The surface this binder covers, on a bacterial PqqD family protein, combines a stretch of strand, a short loop and the neighbouring faces of helices.

Target sequence: METIDTILDFLRREGRLTELAVSPSGFVFDPRSGQSYTLNPTGVFFLTQLRDGGDAATAASAAAEQFGVSCALTRGAVEGFVRQLKRVLA

The binder is a 125-residue nanobody that starts as: QVQLQESGGGLVQAGGSLRLSCAASGGVSSTWTLGWFRQAPGKEREFVAASSGGGFILYYADSVRGRFTISRDNAKNTVYLEMNSLKPEDTAVYYCAADRRGDLRRLVPESFDFWGQGTQVTVSS

In silico complex, binder last:
């Protein structure tokens, strides 16, 4: 039973977010697993917000402003993104 | 019962474009991995592209990267494959597939629980 903040704290403590190599086009290489994948534009935006300590609430507010949508929608989106990152990085 | 229904296949000239759709029903969760595989005559079914449950994380086979785009509409439980710059080598039956574990590390046919019947794509020279 993990909260989003708990997932983020774990990923940061393990260095998982900062060690990813991310291109402007959204291509990602994870040197620990050797896997590559692509983030869609929203995923790139969220990763940028979260990488250096931004919490989920801050990332959601930034996305709401950036994309002109409600904060309720962006809160759900960032939660989904963090859970998918856990599946790929943990 | 989970069902995956592909559409959008057809005959197209080399250099052309097609958009495939796969409508998922019968309990497909937004957390499942949805993806596309293809099988040319006499060959094994091979991975083409896959999307994470949220649509944020996308995987492509090297042979299609830059030409094909996968996207996902979780509200409609539908995954799409936009195929551009098509080549005769892309000729195959394209299958939609779902993995309920959402495991993006093993993108092989054996990892997917559910399959559609396939849609034929034929690219002429």
């Amino acid at each position: 039973m993990e909260t989003i903040d708990t997932i983020l704290d774990f990923l940061r403590r393990e260095g998982r977010l900062t060690e990813l190599a991310v291109s402007p086009s959204g291509f990602v290489f994870d040197p620990r697993s050797g896997q590559s994948y692509t983030l869609n534009p929203t995923g790139v935006f969220f990763l940028t917000q979260l990488r250096d300590g931004g919490d989920a609430a801050t990332a959601a507010s930034a996305a709401a402003e950036q994309f002109g949508v409600s904060c309720a929608l962006t809160r759900g989106a960032v939660e989904g993104f963090v859970r998918q990152l856990k599946r790929v990085l943990a | 019962q989970v069902q995956l229904q592909e559409s959008g296949g057809g005959l197209v000239q080399a250099g052309g474009s097609l958009r495939l759709s796969c409508a998922a029903s019968g309990g497909v969760s937004s957390t499942w991995t949805l993806g596309w595989f293809r099988q040319a005559p006499g060959k094994e079914r091979e991975f083409v592209a896959a999307s994470s449950g949220g649509g944020f994380i996308l995987y492509y086979a090297d042979s299609v990267r830059g030409r094909f785009t996968i996207s996902r509409d979780n509200a409609k439980n539908t995954v799409y494959l936009e195929m551009n710059s098509l080549k005769p080598e892309d000729t195959a039956v394209y299958y939609c597939a779902a993995d309920r574990r959402g495991d993006l590390r093993r993108l092989v046919p054996e990892s997917f629980d559910f399959w559609g019947q396939g849609t034929q794509v034929t690219v002429s020279s």

All structures and binding outcomes here come from computation, not measurement. Residues are numbered sequentially along each chain, not by an antibody scheme. Every change is made in the binder, and each mutant is built from and compared with the incumbent, the best design so far.

Problem: F56 in CDR2 lies among target T42, F46, A77, G80 and F81 and shares a backbone hydrogen bond with N40. Binder R105 in CDR3 hydrogen-bonds to the backbone of target V88. How would you characterise the impact of F56R with R105H on the bound state?

Solution: It is predicted to be greatly destabilised, and no reliable pose emerges. Putting a charge into a largely nonpolar pocket is a likely cause, though R105H may contribute.

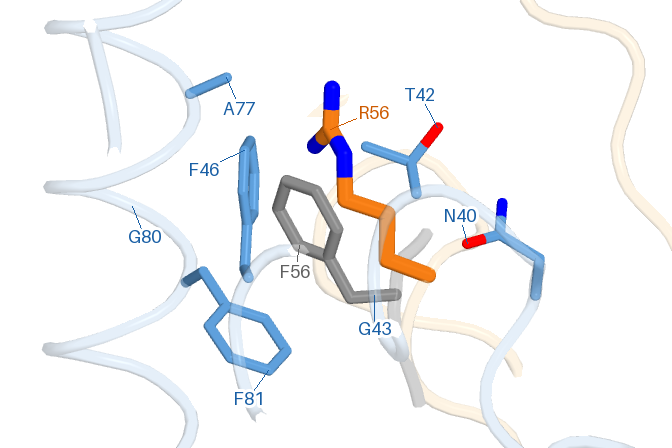
F56R beside target N40, F46 and F81, with the old side chain gray, the new one orange and target residues blue. Each close-up shows one of several predicted models, with close polar atoms joined by dashes; the text goes by what most predictions agree on, which may be fewer bonds.

Problem: I57 in CDR2 nestles against target Y37, Q84, L85 and V88, while L104 in CDR3 grazes target V88. Is this binder improved by I57V with L104V?

Solution: It appears not; predicted binding worsens sharply, and the binder cannot be placed with confidence. Both side chains shrink, and the more enclosed position 57 may be left underfilled.

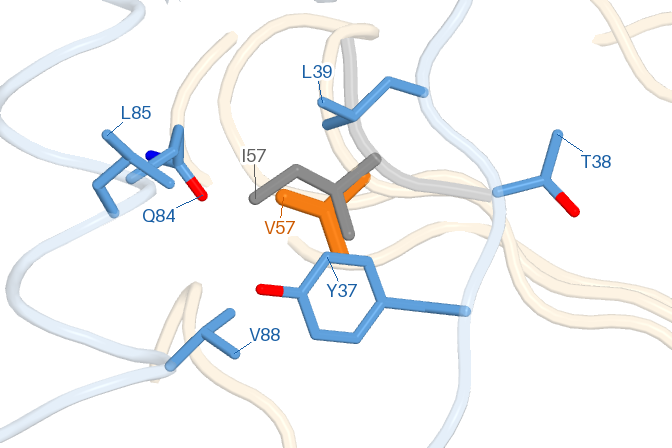
I57V overlaid on the incumbent's pose, near target Y37, L85 and V88.

Problem: I57T alters the same residue, facing target Y37, L85 and V88, and G102Y replaces a CDR3 glycine that brushes target R87. Does this mutant lose or gain affinity relative to the incumbent?

Solution: It loses much of its predicted affinity and has no dependable pose. Threonine's hydroxyl probably suits the greasy site poorly, although the bulky tyrosine could also interfere.

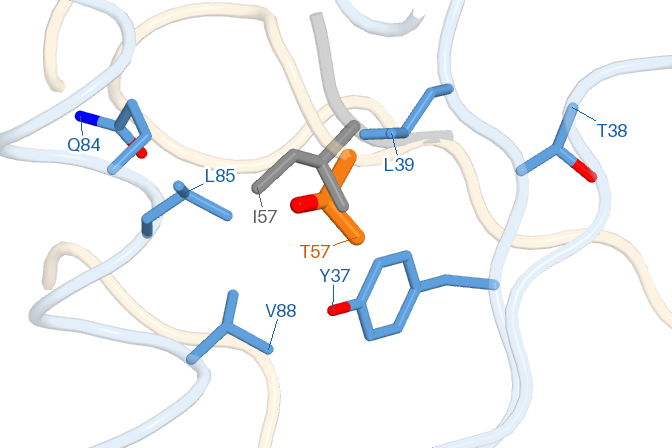
I57T overlaid on the incumbent's pose, near target Y37, L85 and V88.

Problem: In CDR2, S52 rests against target Q84, which binder G54 only just reaches. If we swap in S52T and G54W, does the binder hold onto the target any differently?

Solution: Yes, its modelled hold weakens. W54 meets target G80, but binder T52 keeps only a faint contact with Q84. Added bulk may disturb how the loop sits.

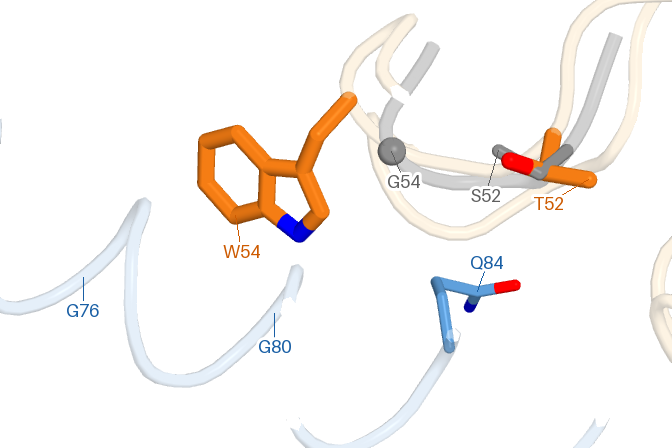
G54W and S52T with target G76, G80 and Q84.

Problem: L58 in CDR2 lies against target T38, and their backbones share a hydrogen bond. How would you characterise the impact of L58P on the bound state?

Solution: The computed bound state is severely destabilised, leaving the pose uncertain. Proline lacks an amide hydrogen and restricts the backbone, so it probably breaks the pairing with the target's strand.

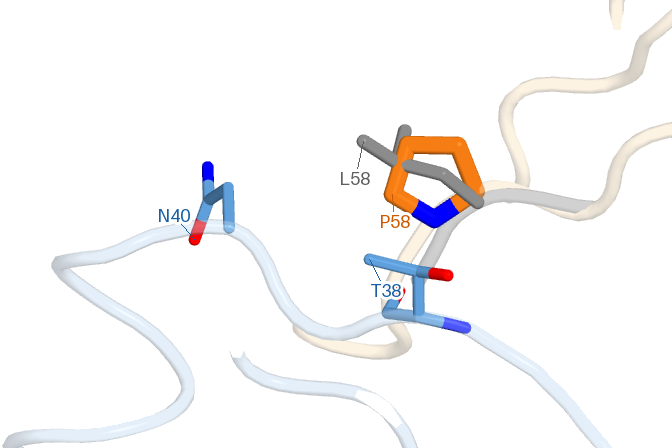
L58P overlaid on the incumbent's pose, near target T38 and N40.

Problem: The backbone of G55 in CDR2 hydrogen-bonds to target N40, and binder R105 bonds to the backbone of target V88. Is this binder improved by G55A with R105L?

Solution: It appears not; predicted binding is far worse, with no trustworthy pose. Alanine may strain a turn suited to glycine, and leucine's side chain cannot hydrogen-bond. Either could be responsible.

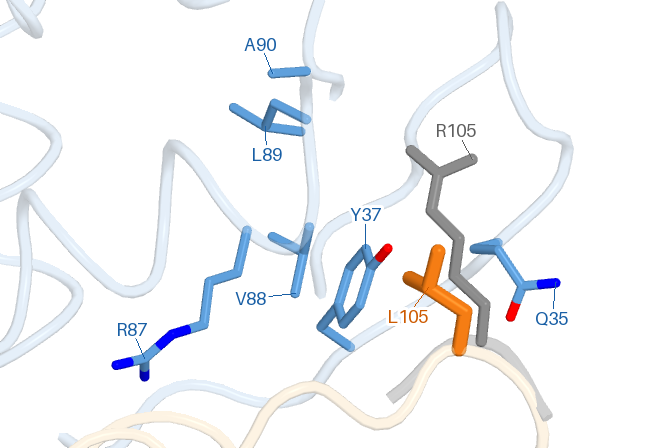
R105L with target Y37, R87, V88 and A90.

Problem: L58I alters the residue paired with target T38, and R105T replaces the arginine bonded to target V88. Does this mutant lose or gain affinity?

Solution: It is predicted to lose a great deal, and its placement is unresolved. Threonine is probably too short to reach the target backbone as arginine does, but the effect of branching at 58 cannot be separated out.

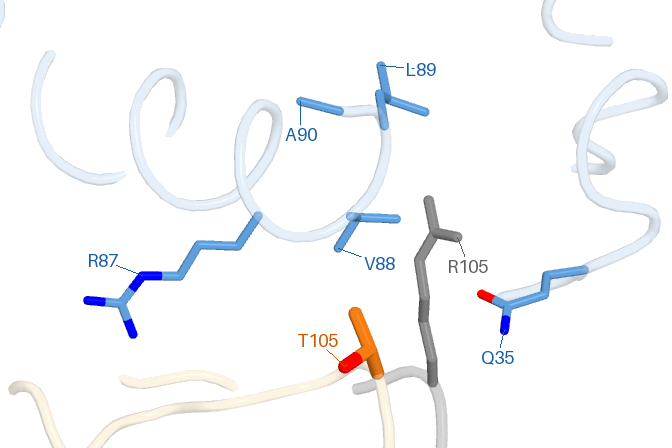
R105T with target R87, V88, L89 and A90.

Problem: Binder G54 makes only glancing contact with target Q84. If we swap in G54A alone, does the binder hold on any differently?

Solution: Yes, it is expected to hold less well. A54 still skims target Q84, and binder S52 even gains a hydrogen bond to that residue, so contacts do not explain the loss. Since the tryptophan mutant also fares worse, the loop may need glycine's backbone freedom here.

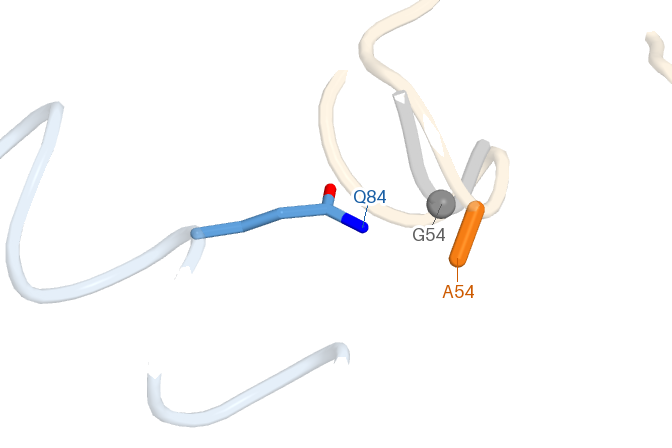
G54A beside target Q84.

Problem: T31 in CDR1 has no lasting contact with the target. What impact does T31D have on the bound state?

Solution: It is predicted to be greatly stabilised, and this mutant becomes the incumbent. D31 forms a salt bridge and a backbone hydrogen bond with target R87, while binder R101 gives up its backbone bond to that arginine. Pairing opposite charges likely outweighs that loss.

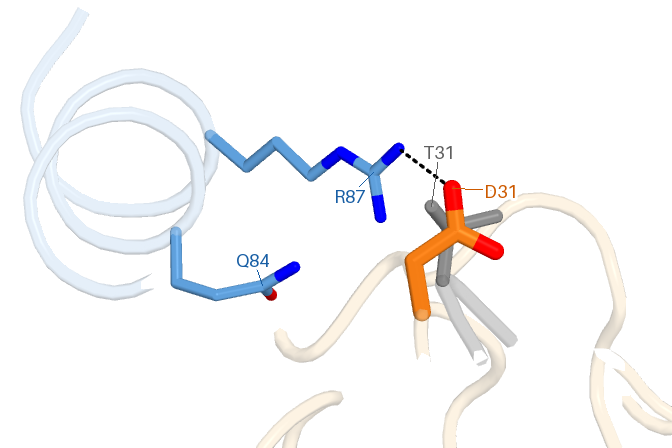
T31D with target Q84 and R87.

Problem: Binder S52 leans on target Q84, and binder I57 sits among target Y37, Q84, L85 and V88. Is the new incumbent improved by S52N with I57Q?

Solution: It appears not; computed binding falls steeply, and no convincing pose remains. A polar amide at 57 probably mismatches its hydrophobic neighbours, and asparagine may crowd position 52.

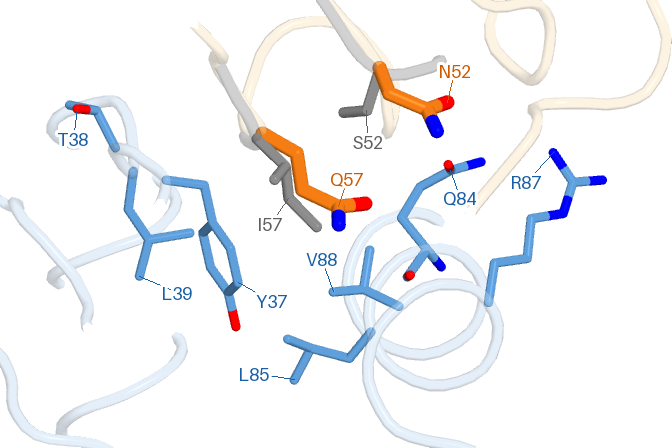
I57Q and S52N overlaid on the incumbent's pose, near target Y37, Q84 and V88.

Problem: D31N alters the salt-bridge partner of target R87, and G55D replaces the glycine bonded to target N40. Is affinity lost or gained relative to the incumbent?

Solution: Predicted affinity drops heavily, with no reliable geometry to inspect. Asparagine removes the charge that pairs with target R87, while aspartate may distort the CDR2 turn; both could matter.

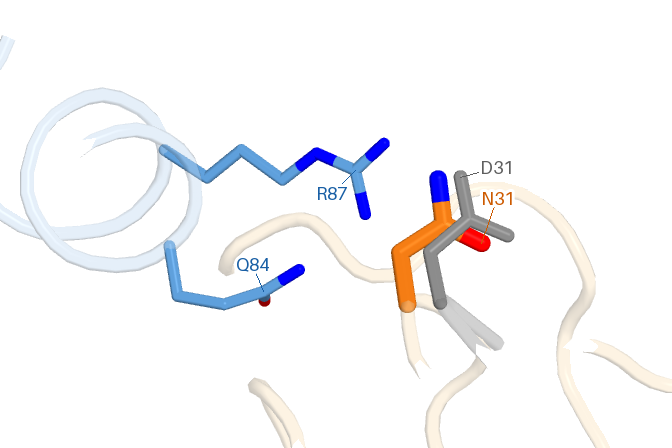
D31N overlaid on the incumbent's pose, near target Q84 and R87.

Problem: G102 in CDR3 now lightly touches target Q84 and R87. If we swap in G102S, does the binder hold on any differently?

Solution: Not really; the modelled hold is about the same, and the change is not kept. S102 settles against target R87, but this extra contact seems to add little.

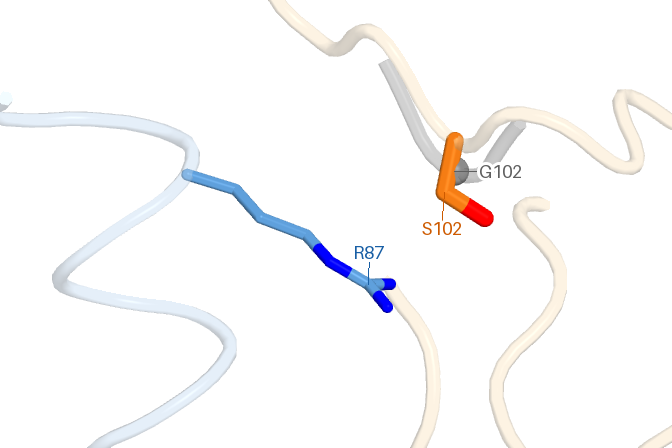
G102S beside target R87.

Problem: Neither R100 nor D103, both in CDR3, consistently touches the target. How would you characterise the impact of R100P with D103N on the bound state?

Solution: The predicted bound state is stabilised, and both changes are carried forward. Neither new residue makes steady contact, so the interface offers no explanation. Proline might stiffen the loop helpfully, but neither change is tested alone.

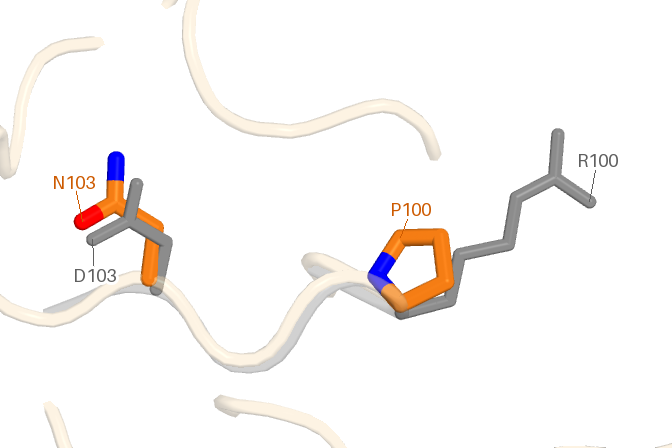
R100P and D103N, with no target residue near enough to draw.

Problem: Y59 in CDR2 rests against Y37 on the target's strand. Is this binder improved by Y59R?

Solution: It appears not; predicted binding worsens. R59 keeps the Y37 contact and hydrogen-bonds to target Q35, while binder Y60 and L104 gain contacts with target T38 and Y37, respectively. However, binder S52 loses its packing against target Q84, and binder F56 against target G80. The binder may be gaining on the strand at the expense of the helix.

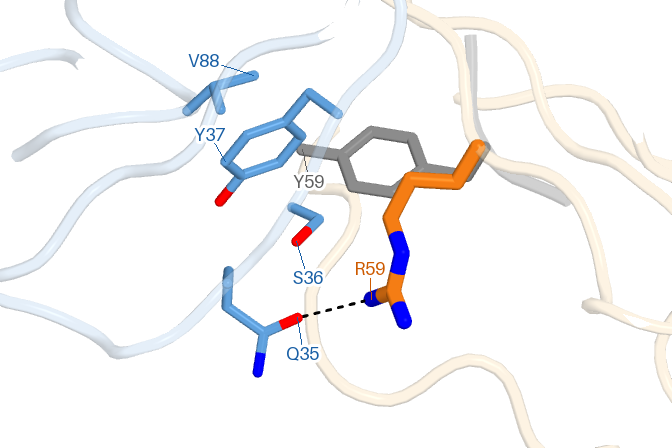
Y59R with target Q35, S36, Y37 and V88.

Problem: F56W enlarges the ring among target T42, F46, A77, G80 and F81, and L58I reshapes the side chain against target T38. Does this mutant lose or gain affinity relative to the incumbent?

Solution: It loses predicted affinity. The backbone bonds to target N40 and T38 survive, and W56 additionally reaches target G43 and Q84, so contacts alone do not explain the loss. The larger ring may fit awkwardly, or isoleucine may suit position 58 less well.

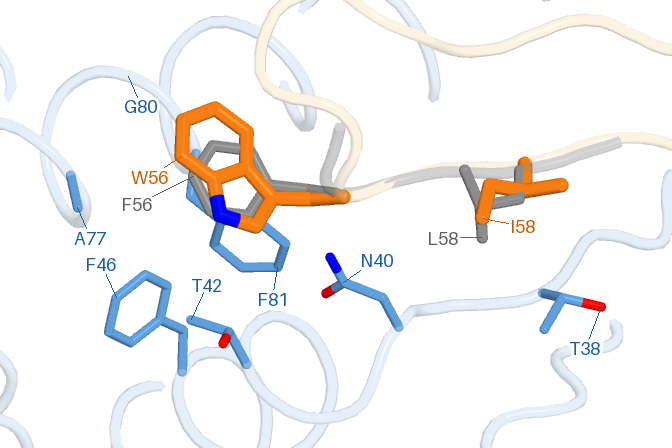
F56W and L58I with target T38, N40, F46 and F81.

Problem: Binder S52 sits against target Q84, and binder L58 pairs with target T38. If we swap in S52K and L58V, does the binder hold on any differently?

Solution: Yes, its computed hold is far weaker, and its position becomes uncertain. Lysine may be too long for serine's place, and valine, branching close to the backbone, may fit less well than leucine.

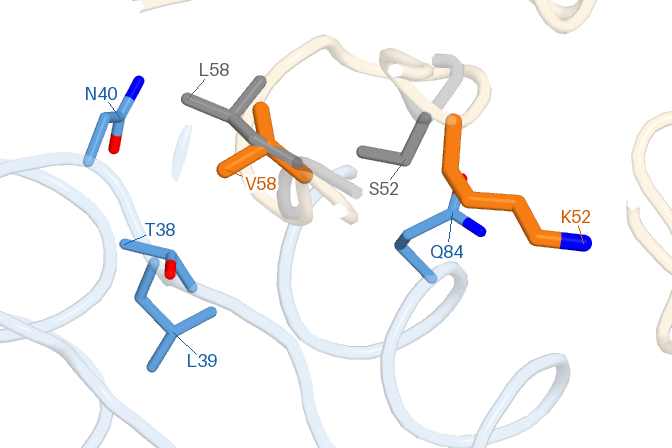
L58V and S52K with target T38, L39, N40 and Q84.

Problem: T33 in CDR1 makes no persistent target contact, and binder Y59 lies against target Y37. What impact does T33A with Y59R have on the bound state?

Solution: It is predicted to be stabilised, and both changes are kept. R59 again touches target Y37 and hydrogen-bonds to Q35, while binder A33 has no steady contact. Binder D31 presses against target R87 and renews its salt bridge, the backbone of binder G53 bonds to target Q84, and binder R105 loses its bond to target V88. Because Y59R alone worsens the same incumbent, T33A makes the difference, perhaps by letting the loops settle against the helix. Whether it helps without R59 is untested.

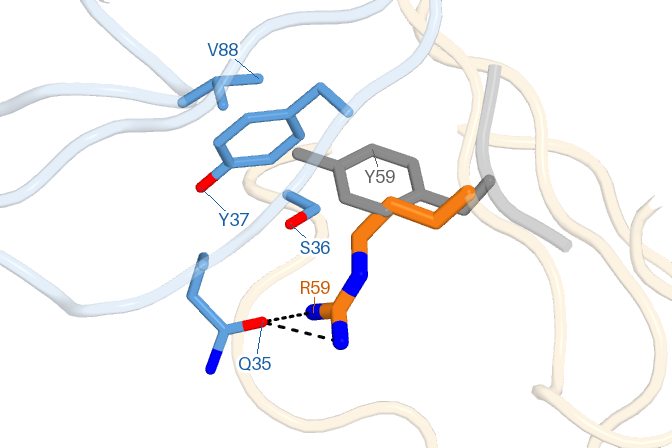
Y59R in the mutant that also carries T33A, with target Q35, S36, Y37 and V88.

This last mutant is the best design overall. It carries T31D, T33A, Y59R, R100P and D103N, has a confidently modelled interface, and is predicted to bind far better than the start.

Final sequence: QVQLQESGGGLVQAGGSLRLSCAASGGVSSDWALGWFRQAPGKEREFVAASSGGGFILRYADSVRGRFTISRDNAKNTVYLEMNSLKPEDTAVYYCAADPRGNLRRLVPESFDFWGQGTQVTVSS

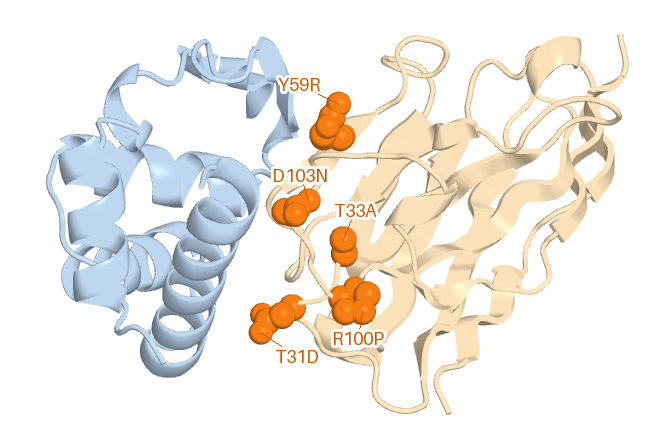
The whole final complex, with the target pale blue, the binder pale orange and side chains that differ from the start as orange spheres.

Against this target, the predictions favor a hydrophobic CDR2 core: phenylalanine at 56 in the pocket around target F46 and F81, isoleucine at 57 against target Y37, L39, L85 and V88, and leucine at 58 along the strand. Backbone hydrogen bonds to target T38 and N40 align this segment. Small residues are favored just before it, with serine at 52 and glycines at 54 and 55.

Around that core, they favor aspartate at 31 to pair with target R87, and keeping arginine at 105, which ends up bonded to the backbones of target R87 and A90. Arginine at 59 is favored only alongside alanine at 33, and binder P100 and N103 help as a pair without steady target contact.

The predictions argue against proline at 58 and added bulk at 54. On the less certain evidence of paired changes, they also disfavor charge or a larger ring at 56, smaller or polar residues at 57, isoleucine or valine at 58, and larger residues at 52 or 55, even where a change adds contacts.